# Designing a minibinder for ubiquitin-conjugating enzyme E2 2

The target is ubiquitin-conjugating enzyme E2 2 from leotiomyceta.

Target sequence: MATTPAGRMLARQLQQMQQDKDIPGISCGLVDNNVFEWEVMLMISDDVKLYGGGFFRARLSFPPEYPHMPPKMKFESPVFHPNIYPNGEVCISILHPPEEDKYGYESAAERWSPVQTPETILLSVISMLSSPNDESPANVEAARLWREDPAEFKRRVRKCVRESLGED

Starting binder: NEQNLKQVLKLLDYYDEQKPKIKEKFLKENRDKFGSDEEIGEEYEKFMEKKDKRIARFLIDWLAAQ

Here is the predicted structure of the unmutated complex.
Amino acid sequence: MATTPAGRMLARQLQQMQQDKDIPGISCGLVDNNVFEWEVMLMISDDVKLYGGGFFRARLSFPPEYPHMPPKMKFESPVFHPNIYPNGEVCISILHPPEEDKYGYESAAERWSPVQTPETILLSVISMLSSPNDESPANVEAARLWREDPAEFKRRVRKCVRESLGED
Amino acid sequence: NEQNLKQVLKLLDYYDEQKPKIKEKFLKENRDKFGSDEEIGEEYEKFMEKKDKRIARFLIDWLAAQ
Repeated sequence: MATTPAGRMLARQLQQMQQDKDIPGISCGLVDNNVFEWEVMLMISDDVKLYGGGFFRARLSFPPEYPHMPPKMKFESPVFHPNIYPNGEVCISILHPPEEDKYGYESAAERWSPVQTPETILLSVISMLSSPNDESPANVEAARLWREDPAEFKRRVRKCVRESLGED
Repeated sequence: NEQNLKQVLKLLDYYDEQKPKIKEKFLKENRDKFGSDEEIGEEYEKFMEKKDKRIARFLIDWLAAQ
């Protein structure tokens, strides 16, 4: 499991994440004792707009080439958001491989760099919840409602928050 | 396992730290809906009891699934 350089790095990073008091509201653990597959729980502060009070589960899947290639992050609970695909996969520039962008919406944005860590990734995702990037939508309907019908966008988001807690 | 329990405890500590913010938001959103400070306080305690139970249930279920 942690016998490769990537695996040893991930085991160390997991330990740091589990001990680090500077990342409140985040819990990390392994799926099936596999250091390349993390289960993450995000408790979103109630003062965060729209998504506050949510309790979301997500998966981080790290490639064997980590840290030279990014992980994938996928929410396991529905999250209605312009930068999250309907299947739950997170679409932000720091999670895109260094050479995949063909000068699209992300040409000016920072792409994956080996200096990113699970900590910086998760902090970026939490920041994304409050500050969607409308230039590179992963969910076109969510992006449209964000711009054109904020009341309906809020209703859809609040539904996700209630479902994250087992309400309905 | 022991690591998963530590993570649950970390989340519970964070949740406890958020309670002043939760209370402030509750009071702000319900200030005009109740007739007295005592009544608002009682409703806040009912609200928090429900929220505490939901959070606890989710964390217990998470531990059991690990």

All structures and binding effects here are computed predictions, not measurements.

## Position 11 in helix 1

The first candidate changes the binder's L to Y at position 11. The starting design has no reliable pose, so L11 has no assignable contacts. If this mutation is made, binding is likely to be poorer. The pose remains uncertain, offering no structural explanation, and the starting design stays the current lead.

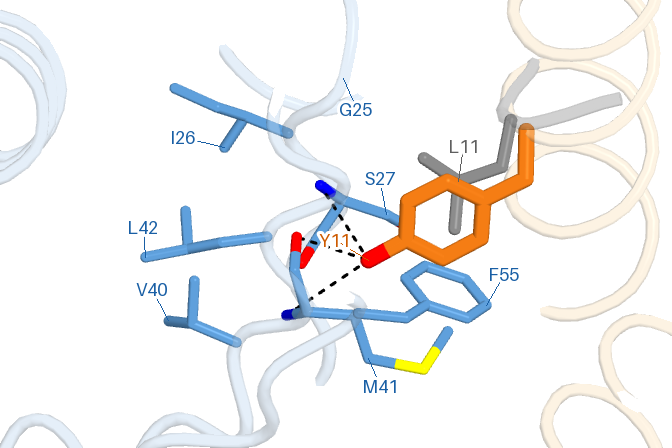
L to Y at position 11, with the old side chain gray, the new one orange and target residues, including M41 and F55, blue. Only one of the repeated predictions is pictured each time, with dashes for its possible hydrogen bonds; the text follows the consensus of the predictions, so the two can differ.

Next comes L to V at the same position. Under this variant, interaction is predicted to be favoured, and it becomes the current lead. A pose emerges in which V11 rests against target M43 and F55. This hydrophobic spot probably suits a compact side chain better than leucine or tyrosine.

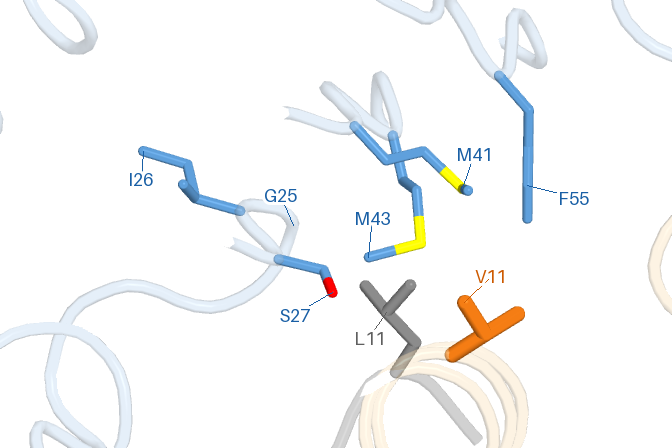
L to V at position 11, with target M41, M43 and F55.

## Side chains along both helices

We try F to L at position 58, where the ring contacts target M41, F55 and L165. Modelled binding holds steady, and the lead is kept. L58 retains F55 and L165 but loses M41. The pose shifts, and new contacts from binder Q3 and Q7 to target Q18 may compensate.

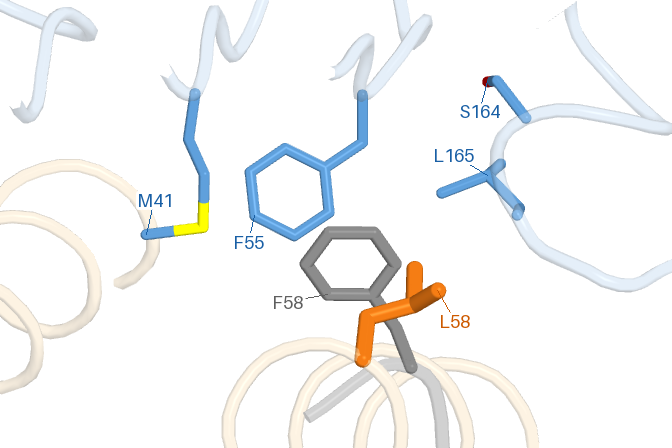
F to L at position 58, with target M41, F55 and L165.

The next candidate pairs I to Y at position 22 with K to Y at position 51. Both original residues only graze target D46. This variant is predicted to associate far less readily than the current lead, and no reliable pose survives. Either ring might crowd the target's loop.

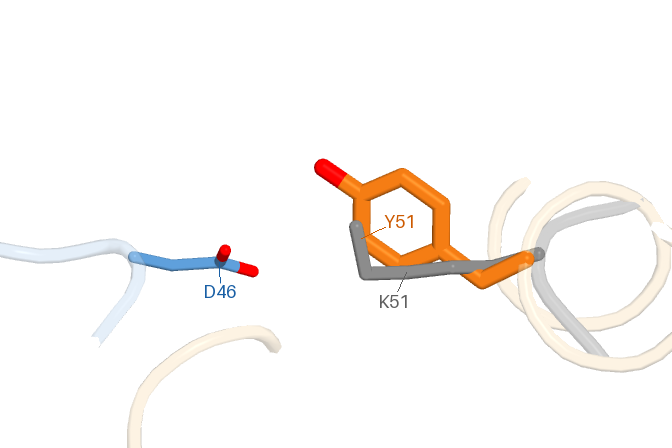
K to Y at position 51, overlaid on the earlier pose, with target D46.

Now take K to R at position 25 and W to F at position 62. K25 hydrogen-bonds to the backbone of target D46, while W62 lies against target M41 and R57. Predicted binding is judged better, so both mutations are carried forward. In a shifted pose, R25 adds a salt bridge to D46, despite the nearby positive charge of target R158. F62 settles onto target C28, G29, E39 and M41. Charge pairing, a better-fitting ring or both could be responsible.

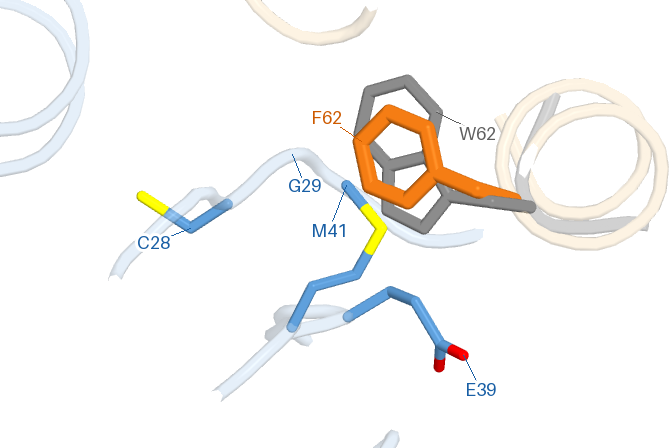
W to F at position 62, with the old binder overlaid on the new pose, beside target C28, G29, E39 and M41.

## Helix 2 and the surface around target L165

Consider I to L at position 55 with A to L at position 65. I55 touches target F55 and L165, and A65 shares a backbone hydrogen bond with target D32. With these mutations, binding is likely to be poorer. L65 keeps that bond and reaches target E39, but L55 loses L165. The lost packing may matter, as may placing leucine beside an acid.

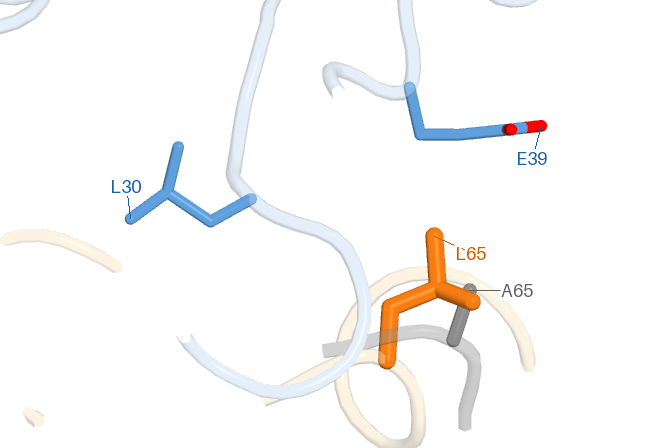
A to L at position 65, with target L30 and E39.

Another candidate combines R to Y at position 54 with D to E at position 61. R54 lies along target L165 to E167, hydrogen-bonding to the G166 backbone; D61 brushes target R57. Interaction is predicted to be disfavoured. E61 gains a salt bridge to R57, but Y54 loses the hydrogen bond and E167, and binder Q18 leaves target S45. Those losses may outweigh the new charge pair.

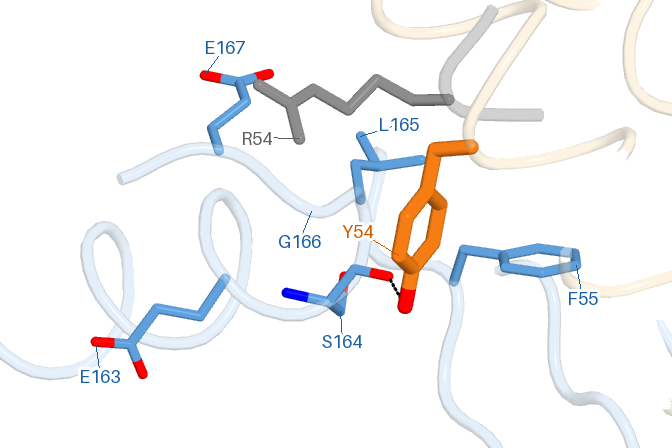
R to Y at position 54, with target L165, G166 and E167.

We try I to V at position 55, again the residue against target F55 and L165. Modelled binding rises, giving a new lead. V55 keeps both partners, while binder Y14 loses target F55 and binder A65 loses its bond to target D32. The contacts do not explain the gain, though a compact, beta-branched side chain may simply fit better.

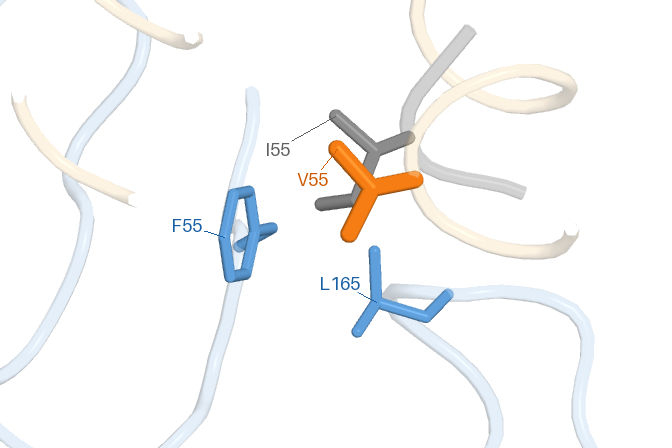
I to V at position 55, with target F55 and L165.

Next are R to I at position 25 and R to Q at position 54. Here R25 hydrogen-bonds to the backbones of target D46 and V48, and R54 contacts target L165 to E167. The variant is expected to associate far less readily than the current lead. I25 merely rests on D46, Q54 scarcely reaches the target, and binder Y14 and Q18 lose hydrogen bonds. A weakened hold on the D46 loop is a plausible cause.

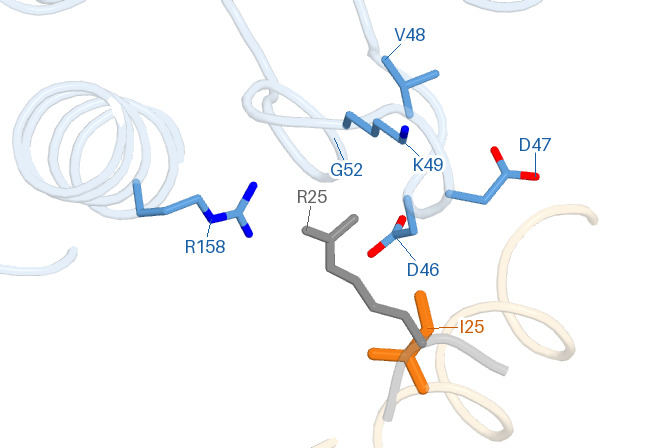
R to I at position 25, with target D46, V48 and R158.

The following candidate makes Q to E at position 18 and R to N at position 54. Binder Q18 hydrogen-bonds to target S45 and the D46 backbone; R54 again lies along target L165 to E167. Computed binding is judged better, and both mutations join the lead. E18 keeps the same partners, N54 touches only L165, and binder Y14 and A65 regain target F55 and D32. Glutamate may accept hydrogen bonds more strongly, though neither mutation is tested alone.

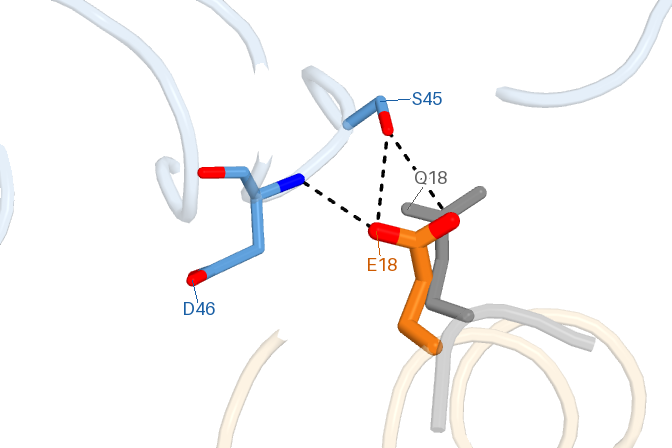
Q to E at position 18, with target S45 and D46.

## The target's loops and neighbouring strands

Take R to Y at position 25 with F to N at position 58. R25 forms a salt bridge with target D46, and F58 nestles among target M41, F55, F56, R57 and L165. If both mutations are made, binding is likely to be far poorer. No dependable pose remains, perhaps because a charge pair and a hydrophobic anchor disappear together.

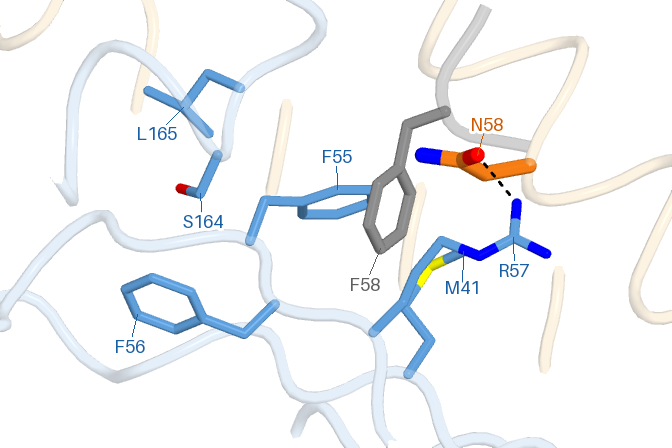
F to N at position 58, with target M41, F55, F56, R57 and L165.

Now E to L at position 18 replaces the side chain bonded to target S45 and the D46 backbone. Under this variant, interaction is predicted to be disfavoured. L18 touches target S45 and F55 but makes neither hydrogen bond, and binder Q7, K10 and Y14 each lose a bond to the target's backbone. This site appears to need a polar acceptor.

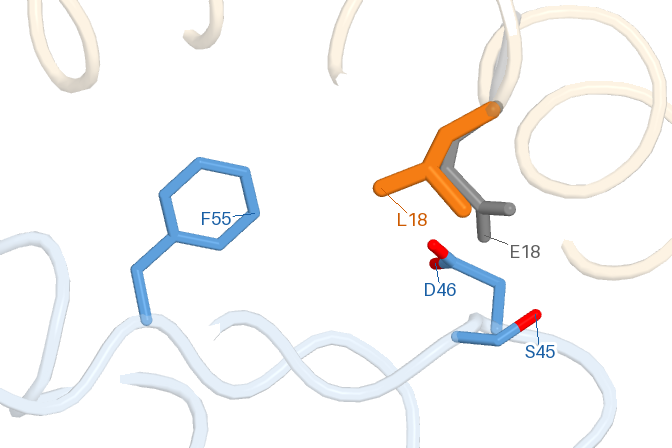
E to L at position 18, with target S45, D46 and F55.

We try K to R at position 10. K10 forms a salt bridge with target D22 and hydrogen-bonds to the backbones of target I23 and I26. Modelled binding holds steady, leaving the lead unchanged. R10 keeps those bonds and trades the salt bridge for a bond to the target's D20 backbone, apparently an even exchange.

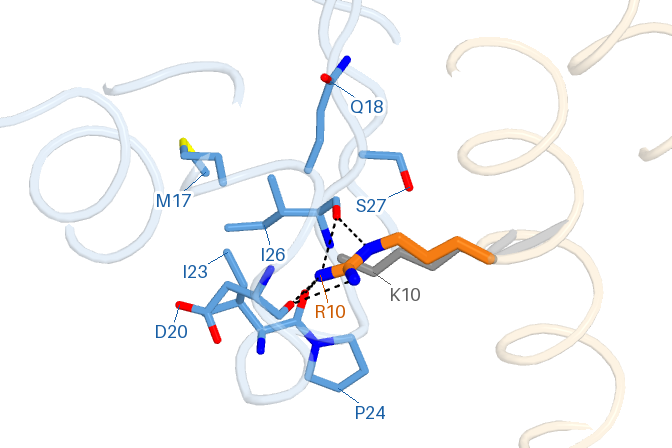
K to R at position 10, with target D20, I23 and I26.

Next, E to H at position 18 accompanies R to Y at position 25. The original pair grips target S45 and D46. This variant is predicted to associate far less readily than the current lead. The binder adopts a different pose in which neither new residue keeps steady contact, suggesting that the polar grip helps position helix 1.

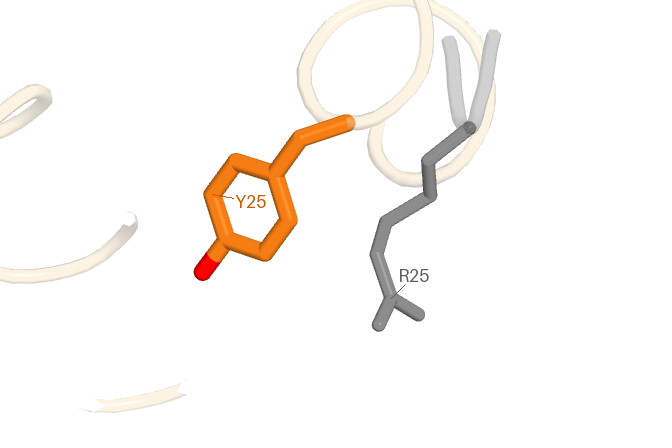
R to Y at position 25, with the old binder overlaid on the new pose and no target residue near enough to draw.

## The binder's ends and helix 2

Another candidate makes Q to N at position 3, whose side chain hydrogen-bonds to target Q18. Predicted binding is judged equivalent, so Q3 stays. N3 bonds to target Q19 instead, and either amide seems adequate here.

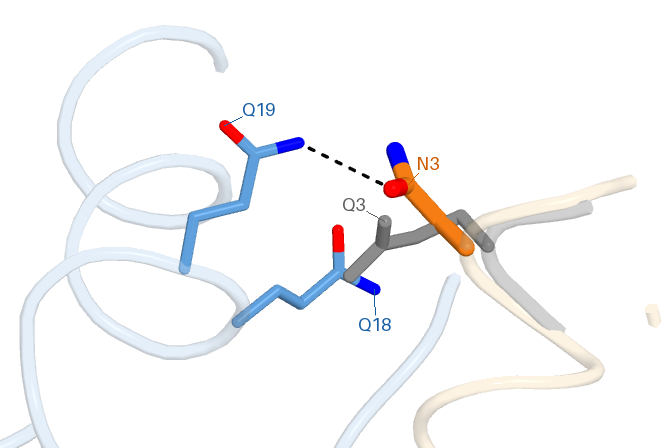
Q to N at position 3, with target Q18 and Q19.

Consider Q to R at position 66. Q66 touches target G29 and hydrogen-bonds to the backbones of target L30 and D32. With this mutation, binding is likely to be poorer. R66 exchanges those contacts for a salt bridge with target E39, close to the positive target R57. Repulsion and lost hydrogen bonds probably outweigh the bridge.

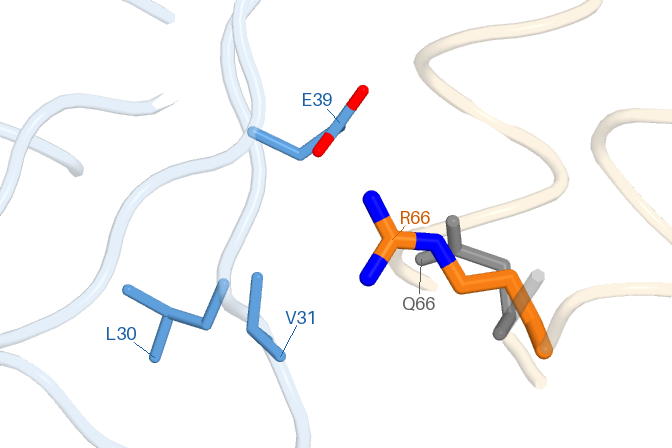
Q to R at position 66, with the old binder overlaid on the new pose, beside target L30, V31 and E39.

Now pair K to M at position 51 with F to W at position 62. K51 forms a salt bridge with target E167, and F62 covers target C28, G29, E39 and M41. Interaction is predicted to be strongly disfavoured. M51 touches target L165 but loses the bridge, while W62 bonds to the E39 backbone but leaves C28. Binder K10 and R25 also lose polar contacts, so the lost charge or the larger ring may unsettle the wider interface.

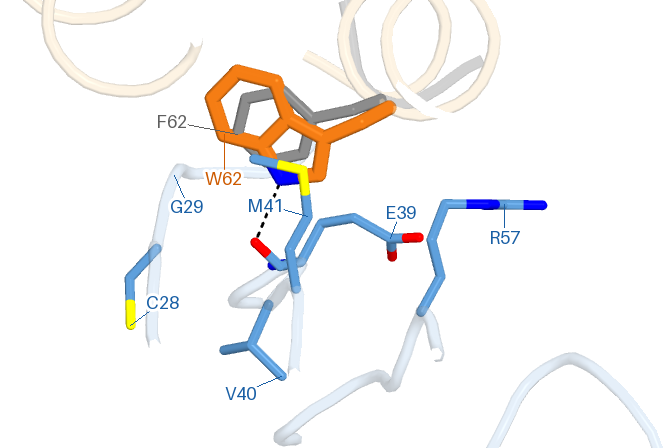
F to W at position 62, with target C28, G29, E39 and M41.

## What the target wants

The best design carries V11, E18, R25, N54, V55 and F62. It has a confidently modelled interface and is predicted to bind far better than the start.

Final binder: NEQNLKQVLKVLDYYDEEKPKIKERFLKENRDKFGSDEEIGEEYEKFMEKKDKNVARFLIDFLAAQ

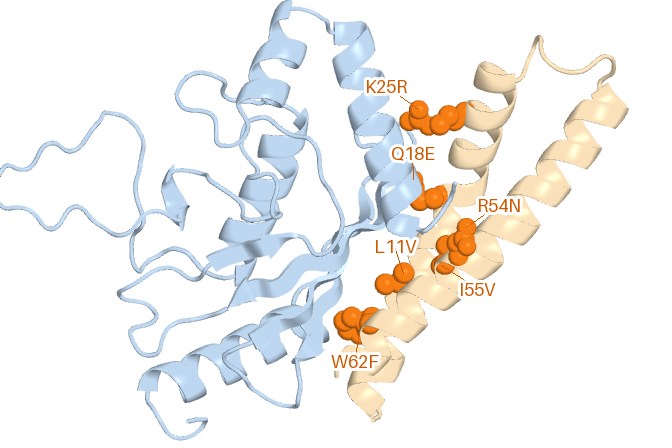
The final complex, with the target pale blue, the binder pale orange and side chains that differ from the start as orange spheres.

The predictions favour a closely fitted hydrophobic centre on target M41, M43, F55 and L165. That means compact valines at binder positions 11 and 55, phenylalanine or leucine at 58, and probably phenylalanine at 62. Binder Y14 adds packing and hydrogen bonds to the target's backbone.

Around this centre, they favour polar side chains: an acceptor such as glutamate at binder position 18 for target S45 and D46, arginine at 25 for D46, and lysine or arginine at 10 for the backbone around target I23. Amides suit binder positions 3 and 66, and the best design has asparagine at 54 and K51 paired with target E167.

The predictions argue against bulk at position 11, a hydrophobic residue at 18, and gaining a salt bridge at the cost of existing hydrogen bonds. Rings at 22, 25 and 51, isoleucine at 25 and asparagine at 58 also look risky, although each is tried only alongside another mutation.